# Side-chain replacements in a nanobody against a bacterial cysteine hydrolase

Target, a bacterial cysteine hydrolase: MNITDVAVLVIDMQQDFLSPASPLFVAGGPAMVPNLQRALKAARSANASIIHATRRHRATGIDVDQSRRALFAETGGFLVAGTPGAEELPQLAPTSGDFTVVKTRWSAFFATDLDALLRRLGTHRLILTGVQTPNCIRATANDALSLDYATTVLSDATASQTDEIQLSNLRDLAAMGVEIMTVSQFELSLGL

Starting nanobody, numbered sequentially rather than by an antibody scheme: DVQLVESGGGLVQPGGSLRLSCAASGRISSAYSLGWFRQAPGKEREFVVAISASGFTNDAVSLEGRFTISRDNAKNTVYLQINSLRPEDTAVYYCASGFLISSDSKDPEEYVDYWGQGTLVTVSS

In silico complex, binder last:
């Protein structure tokens, strides 16, 4: 199988989403990190493309989505470009050959060049990892399906606030045509 | 209104082979996995093998590769080829479908939404 048509998205694996002190903390996030590291190792071994999608805001908050403007003001900001909170976890940081896409909304496709990048890479199957399953993962998956990508979510390399939220959203995604895999199944799909 | 209908069970001799079929009807998402579980007399139901929508398979390590699953997406049917049958393979075999069926899960049944009624396989001793 030609695996050059597979791309892995690493979505929002940033300090402000993964630090317990942050107002944006995703409780399931830290425990999932080792699984995501395994997925990236497998993708690199198979020469699949890796794209990091991160949310980064201007310090003024002018580009914060309407529903979060009050929280942004109350906390003094989050995910501000150039601050530690906006940086990806060091163990997941981009390496040579990885791509980066910056977003200000939930979907990695919304108002970004992600679709153009994926088309140029020849991608037909998109593998979604990161946080948060009911938010950025779900929004990105919906756009991917609408753009006719074969779309896969890794159940143990994505995370939510609770197991119930994770289960409910994975079931909804599958009902819409998103394939759900574990990292081990993903490794097998790559011939590993 | 989803139905999974197994067929192909029966009596076989040790060392023999058997092929089970499971036809799925109704609206099952094309992204769902299909798989097989079994329940021997007096034991808990256990995972045997599954195949994802994209065709990737996973099986219980203890079965030593004697069980092969295949899928015909056009007919929405899954097959289980059982080779080198042993008396301990005697069980009711259930077809299952869910959004994820994996030997990696501590509970492989956790995400199963649909079950067949089962077909009995008896391996004479």
């Amino acid at each position: 199988m030609n695996i050059t048509d597979v791309a892995v998205l690493v979505i929002d694996m940033q300090q402000d989403f993964l630090s317990p002190a942050s107002p944006l903390f995703v409780a399931g996030g830290p425990a999932m990190v080792p699984n995501l590291q395994r997925a990236l190792k497998a993708a690199r071994s198979a020469n699949a493309s890796i794209i990091h999608a991160t949310r980064r805001h201007r310090a003024t908050g002018i580009d914060v989505d309407q529903s979060r403007r009050a929280l942004f003001a109350e906390t003094g900001g989050f995910l501000v470009a150039g601050t530690p909170g906006a940086e990806e976890l060091p163990q997941l940081a981009p390496t040579s050959g990885d791509f980066t896409v910056v977003k200000t909304r939930w979907s990695a496709f919304f108002a970004t060049d992600l679709d153009a990048l994926l088309r140029r890479l020849g991608t037909h199957r998109l593998i979604l990892t990161g946080v948060q399953t009911p938010n950025c993962i779900r929004a990105t998956a919906n756009d991917a399906l609408s753009l006719d990508y074969a779309t896969t979510v890794l159940s143990d390399a994505t995370a939510s606030q609770t197991d119930e939220i994770q289960l409910s959203n994975l079931r909804d995604l599958a009902a819409m045509g998103v394939e759900i895999m574990t990292v081990s199944q993903f490794e097998l799909s790559l011939g590993l | 209104d989803v139905q999974l209908v197994e067929s192909g069970g029966g009596l076989v001799q040790p060392g023999g082979s058997l092929r089970l079929s499971c036809a799925a009807s109704g609206r099952i998402s094309s992204a769902y996995s299909l798989g097989w579980f079994r329940q021997a007399p007096g034991k808990e139901r256990e995972f045997v093998v599954a195949i994802s929508a994209s065709g990737f398979t996973n099986d219980a390590v203890s079965l030593e590769g004697r069980f092969t699953i295949s899928r015909d997406n056009a007919k929405n049917t899954v097959y289980l080829q059982i080779n080198s049958l042993r008396p301990e393979d005697t069980a009711v075999y259930y077809c299952a479908s869910g959004f994820l069926i994996s030997s990696d899960s501590k509970d492989p049944e956790e995400y199963v939404d649909y079950w067949g009624q089962g077909t009995l396989v008896t391996v004479s001793s």

Every structure and outcome described here was predicted by computation, and none was measured in an assay.

## The binder's loops at target Glu179 to Leu188

In round 1, introducing I28L/L100M/S102G compromised the predicted affinity. In the binder's CDR3, Leu100 had rested against target Ile180, Met181 and Thr182, whereas Met100 met Ser155 and Ile180. Gly102 gave up the serine's faint contacts, and position 28 had no stable partner either way. The loss of hydrogen bonds from binder Ile101 and Asp104 to target Gln185 and Thr182 may explain the decline.

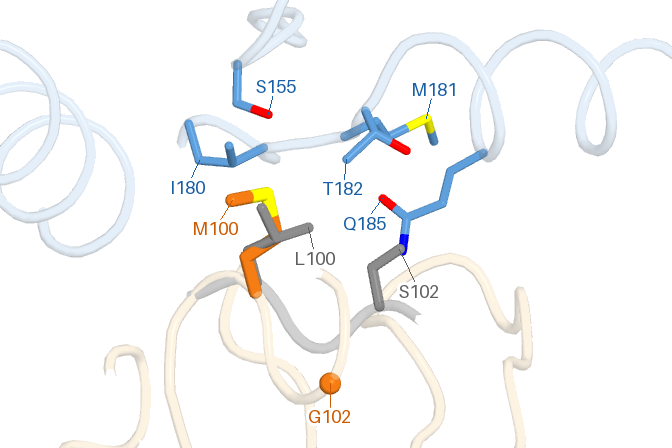
L100M/S102G near target Ser155, Ile180, Thr182 and Gln185, with old side chains gray, new ones orange and target residues blue. Here and below, any dashes link polar atoms that lie close in one sampled model; the text goes by what most predictions agree on, which may be fewer bonds.

Round 2 concerned S52I/S54G/F56Y in CDR2: predicted binding worsened sharply. Binder Ser52 and Ser54 had hydrogen-bonded to target Glu179, while Phe56 lay against target Met1, Met181 and Ser189. The variant could not be placed reliably, perhaps because neither isoleucine nor glycine offers a hydroxyl to the carboxylate.

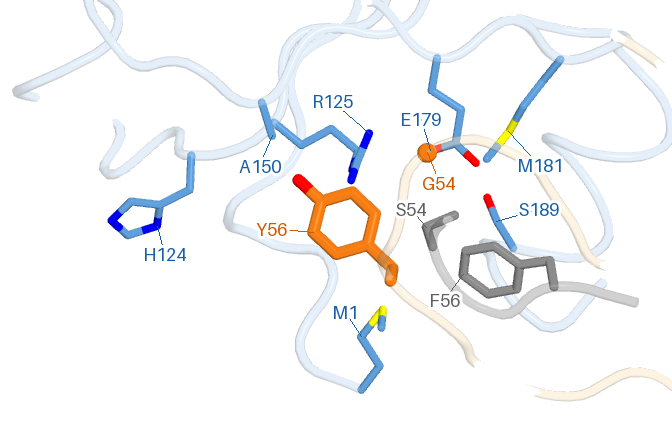
F56Y and S54G, overlaid on the earlier pose, near target Met1, Glu179, Met181 and Ser189.

With S54K/I101V/S102R in place for round 3, the binder was predicted to fall far behind the incumbent, still the starting design. Binder Ser54 had bonded to target Glu179, and the Ile101 backbone to target Gln185, which Ser102 grazed. No dependable pose emerged. Long, charged side chains may fit poorly where these serines sat.

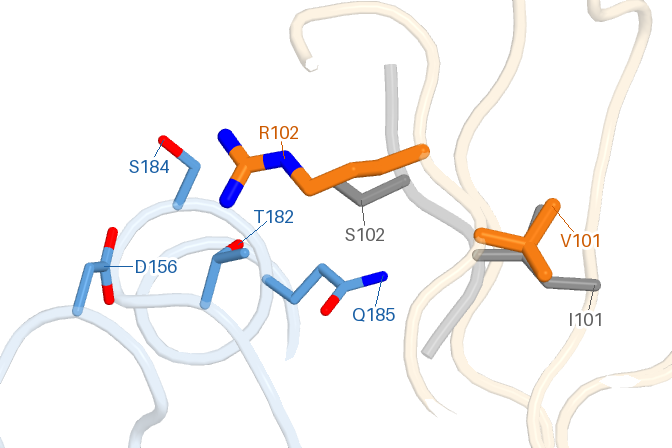
S102R and I101V, overlaid on the earlier pose, near target Asp156, Thr182, Ser184 and Gln185.

Introduced in round 4, Y32F/A53H/F56A severely compromised the modelled affinity. Binder Phe32 kept the tyrosine's contact with target Ala174, and His53, like the alanine, only brushed target Glu179. Ala56, however, traded the ring's packing for glancing contacts with target Met181 and Gln185. Lost hydrophobic surface is a plausible cause, though F56A was not tested alone.

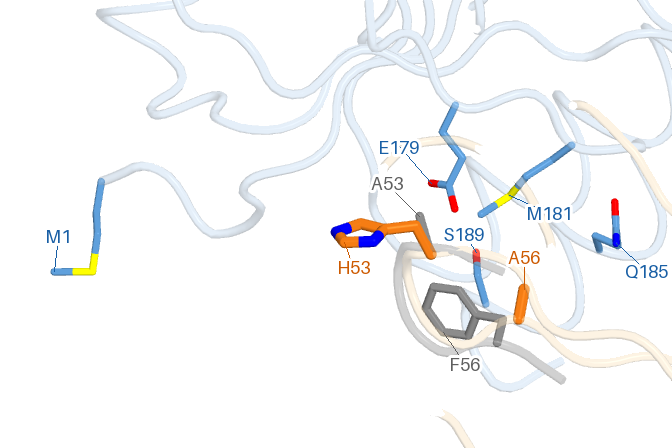
F56A and A53H beside target Met1, Glu179, Met181, Gln185 and Ser189.

Round 5 examined N58Q: predicted binding improved. In CDR2, Asn58 had scarcely reached target Gln185. Gln58, longer by a methylene, settled against target Leu188, as did binder Phe56. The extra reach apparently helped cover this helical leucine, and N58Q was carried forward.

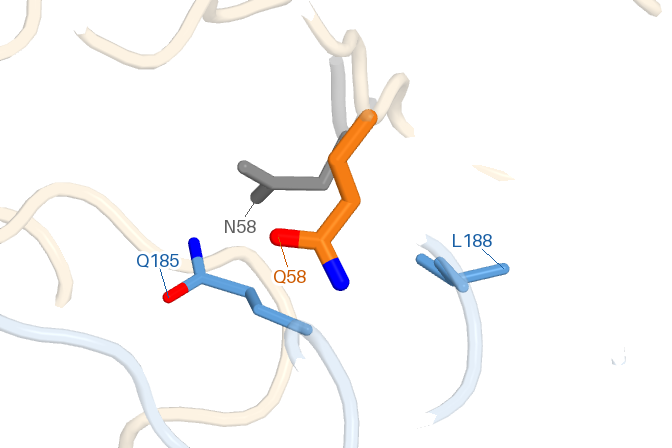
N58Q beside target Gln185 and Leu188.

## CDR3 across the target's helices and strand

With S54R/F99Q/D104Q in round 6, the binder was predicted to underperform the incumbent by a wide margin. Binder Phe99 had covered a largely nonpolar patch formed by target Leu167, Leu170, Arg171, Ala174 and Ile180. Ser54 and Asp104 had hydrogen-bonded to target Glu179 and Ser184, respectively. The variant had no trustworthy pose. A polar amide seems a poor substitute for the ring, but the other replacements may also have contributed.

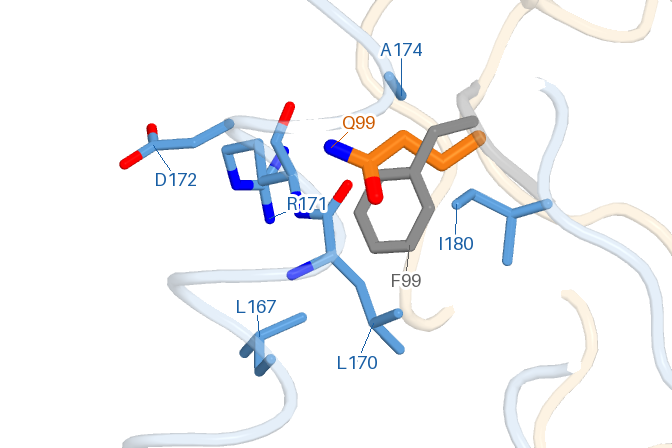
F99Q, overlaid on the earlier pose, among target Leu167, Leu170, Arg171, Ala174 and Ile180.

Introduced alone in round 7, S102G greatly reduced the expected affinity and left the binder's placement uncertain. Ser102 had only skimmed target Thr182 and Gln185, so its contacts do not explain so large an effect.

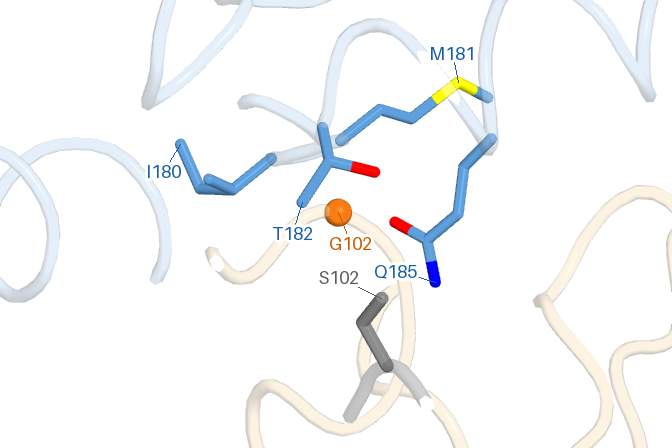
S102G, overlaid on the earlier pose, near target Ile180, Met181, Thr182 and Gln185.

Round 8 turned to A53P/L100M/S103D: computed binding improved. Binder Ala53 had made a backbone hydrogen bond to target Glu179; Pro53, which lacks an amide hydrogen, leaned against that residue instead. Met100 kept only target Ile180 among the leucine's partners, and position 103 still had no lasting contact.

Elsewhere, binder Ser29 and Tyr32 gained packing against target Ala175, while Ser52 lost its bond to Glu179 and Phe99 withdrew from target Ala174 and Ile180. Proline may have steadied CDR2, but these mixed changes single out no cause. All three replacements were kept.

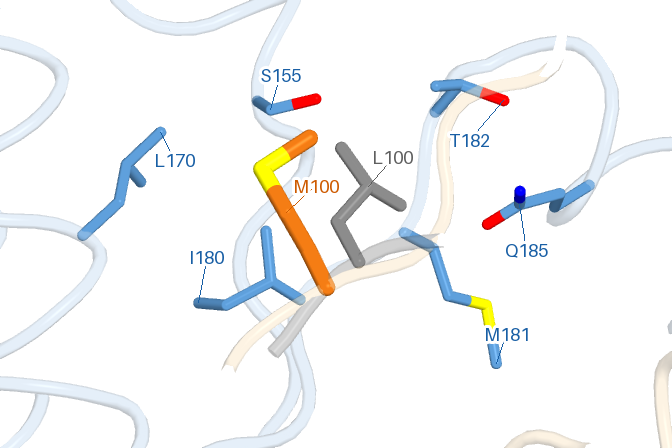
L100M near target Ser155, Leu170, Ile180, Met181 and Thr182.

With I101L in round 9, the binder roughly matched the incumbent in predicted binding. The backbone hydrogen bond to target Gln185 faded to a light touch, while binder Lys106 gained contact with target Leu167, possibly compensating. Ile101 was retained.

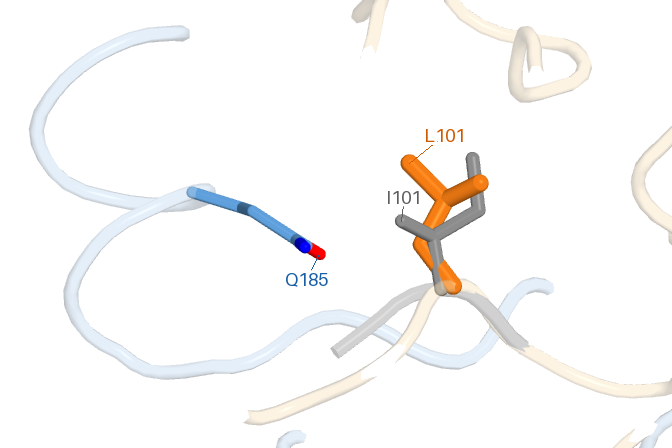
I101L beside target Gln185.

## The target helix from Leu167 to Ala175

Introduced into CDR1 in round 10, S29Q gave a much poorer predicted affinity. Ser29 had hydrogen-bonded to the backbone of target Ala174 and nestled against Ala175; Gln29 kept only the latter contact. Binder Ala31, Tyr32 and Ser54 also lost interactions, although Ser52, Gln58 and Phe99 gained some. A short hydroxyl side chain probably suits this close approach to the target backbone better than a long amide.

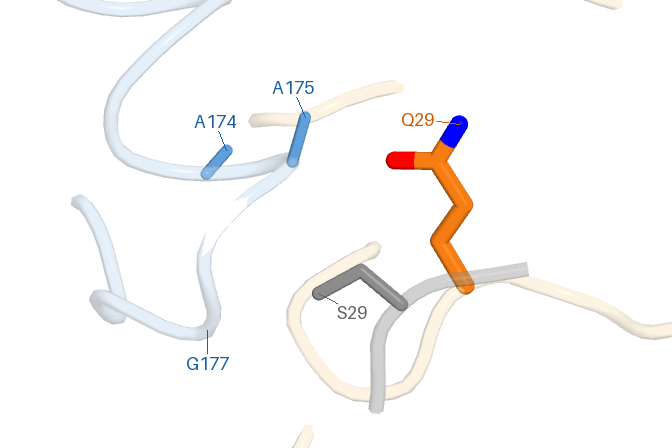
S29Q beside target Ala174, Ala175 and Gly177.

Round 11 tested F56N/I101D/D113E: modelled binding worsened greatly, and no reliable pose was found. Binder Phe56 had covered target Gln185 and Leu188, the Ile101 backbone had bonded to Gln185, and Asp113 had formed a salt bridge with target Arg171. Making hydrophobic positions polar could have cost packing, and glutamate, though still acidic, could have altered the salt bridge's geometry.

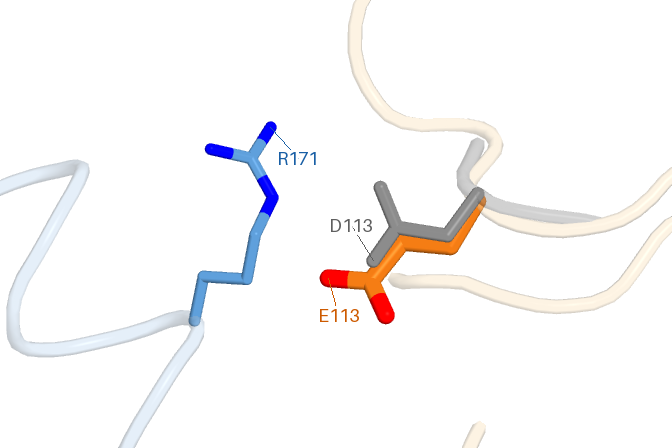
D113E, overlaid on the earlier pose, beside target Arg171.

With E110N in round 12, the binder was predicted to trail far behind the incumbent. In CDR3, Glu110 had made only marginal contact with target Leu167 and Arg171, whereas Asn110 formed a backbone hydrogen bond to Arg171. Binder Ser52 and Gln58 gained hydrogen bonds too, but CDR1 lost packing against target Ala175 and Val178. As in round 10, gains elsewhere may not have offset a loosened CDR1.

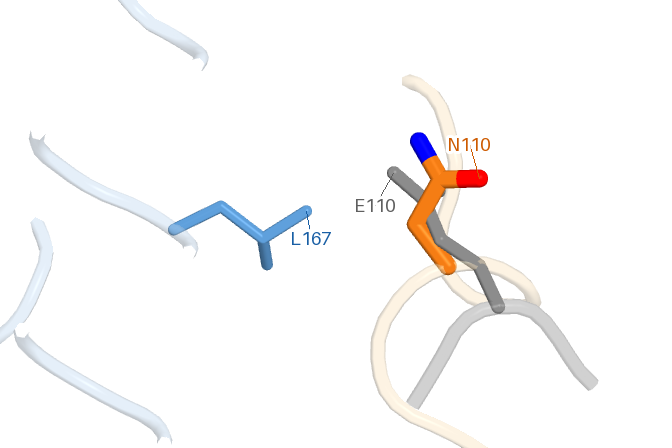
E110N near target Leu167.

Introduced together in round 13, S102G/P108Q/E110K improved the predicted affinity and made a new incumbent. Binder Gly102 now brushed target Gln185, position 108 remained without a stable partner, and Lys110 only grazed target Arg171. Binder Asp103 moved close to target Asp156, normally an unfavorable meeting of like charges. These contacts do not account for the gain. Since S102G alone had fared badly, its effect may depend on the surrounding sequence.

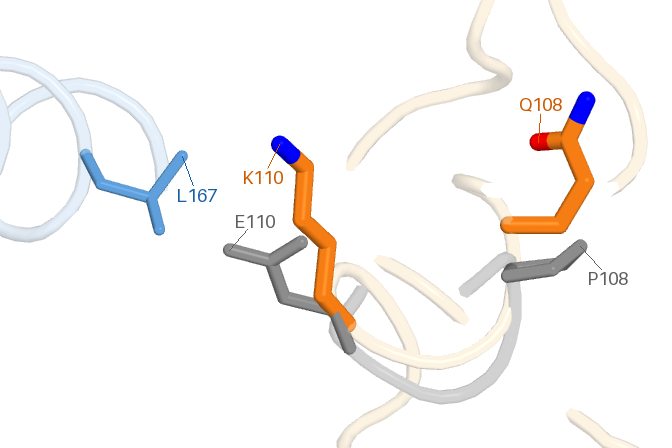
E110K and P108Q with target Leu167.

## Around target Ser155, Ile180 and Ala174

Round 14 concerned the reversion M100L: predicted binding worsened steeply. Binder Met100 had lain against target Ser155 and Ile180, and the leucine variant could not be positioned with confidence. Flexible, unbranched methionine seemingly fitted this version of CDR3 better, although round 1 showed that it did not guarantee a gain.

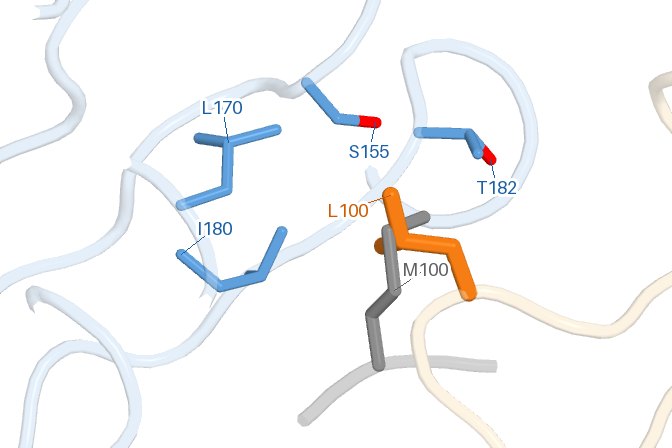
M100L among target Ser155, Leu170, Ile180 and Thr182.

With M100G in round 15, the binder was predicted to fall well short of the incumbent, again without a credible pose. Glycine leaves no side chain to meet target Ser155 and Ile180, and the large loss suggests that this space needed filling.

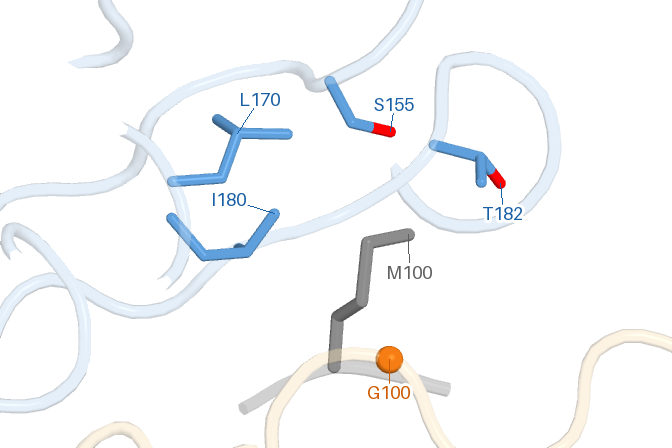
M100G, overlaid on the earlier pose, among target Ser155, Leu170, Ile180 and Thr182.

Introduced in round 16, S52K/F56Y/D103S heavily compromised the computed affinity and left the pose unresolved. Binder Ser52 had lightly touched target Glu179, and Phe56 had rested on target Gln185 and Leu188. Asp103, despite the nearby target Asp156, had packed against and hydrogen-bonded to target Thr182. Lysine near a glutamate and removal of a repulsive charge both sound favorable, but crowding in CDR2 or loss of the Thr182 interaction may have mattered more.

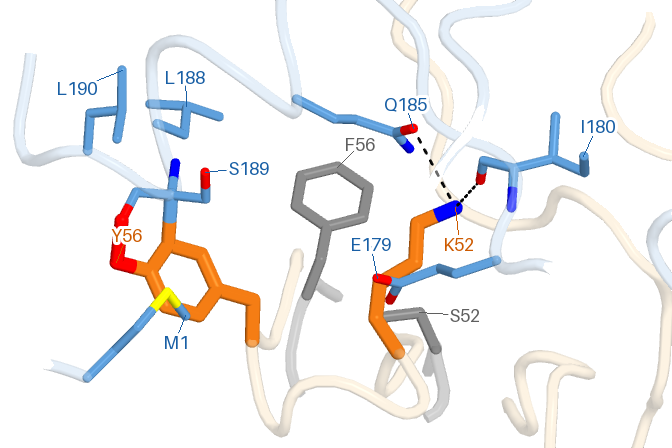
F56Y and S52K near target Glu179, Gln185 and Leu188.

Round 17 applied S29Q to the updated incumbent: predicted binding worsened sharply. Binder Gln29 again kept contact with target Ala175 but lost the serine's hydrogen bond to the Ala174 backbone. This time no other contacts changed, strengthening the inference that this bond mattered.

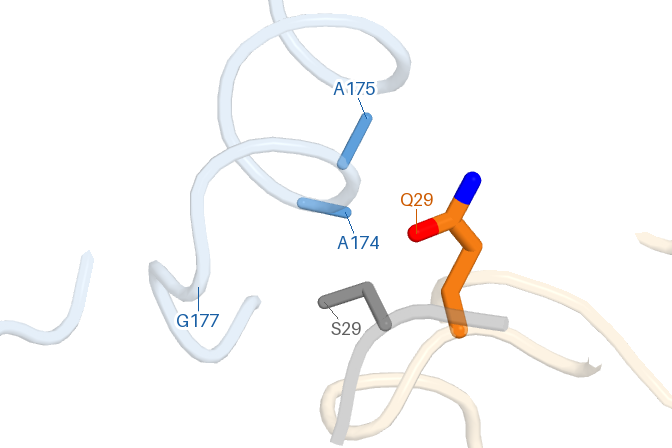
S29Q with target Ala174, Ala175 and Gly177.

## The whole interface

The best design came from round 13. It carried A53P/N58Q/L100M/S102G/S103D/P108Q/E110K, had a confidently modelled interface, and was predicted to bind far better than the starting nanobody.

Final sequence: DVQLVESGGGLVQPGGSLRLSCAASGRISSAYSLGWFRQAPGKEREFVVAISPSGFTQDAVSLEGRFTISRDNAKNTVYLQINSLRPEDTAVYYCASGFMIGDDSKDQEKYVDYWGQGTLVTVSS

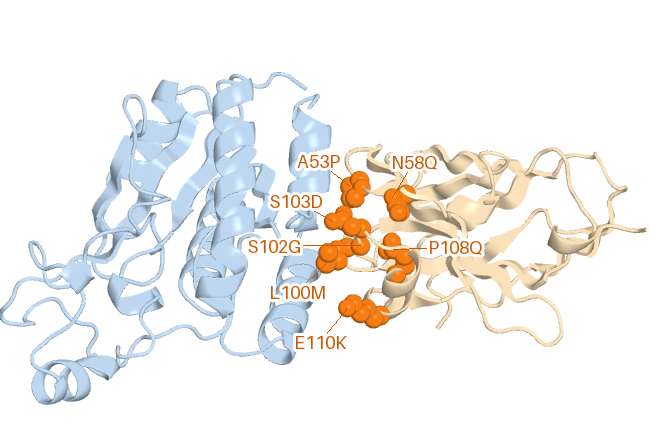
The final complex, with the target pale blue, the binder pale orange and side chains that differ from the start as orange spheres.

Along the target helix from Leu167 to Ala175, the predictions favor a short hydrogen-bonding serine at binder position 29, with Ala31 and Tyr32 packed beside it. Aromatic binder residues Phe99 and Tyr111 cover the helix's leucines, and Asp113 pairs with target Arg171, although the case for these rests mainly on contacts.

Along the target strand and beyond, they favor a small hydroxyl at binder position 54 facing target Glu179, with Pro53 alongside, phenylalanine at 56 over target Gln185 and Leu188, and methionine at 100 against target Ser155 and Ile180. The binder's Ile101 backbone and Asp103 add hydrogen bonds to target Gln185 and Thr182. Glutamine at 58 helped by itself, though its Leu188 contact did not persist in the final model.

The predictions argue against glutamine at binder position 29, asparagine at 110 and, in the final loop, leucine or glycine at 100. Replacing Ser52, Ser54, Phe56 or Phe99 also fared poorly, though always alongside other changes. Glycine at 102 was favored only in the design that also gained Gln108 and Lys110, so it should not be assumed to transfer alone.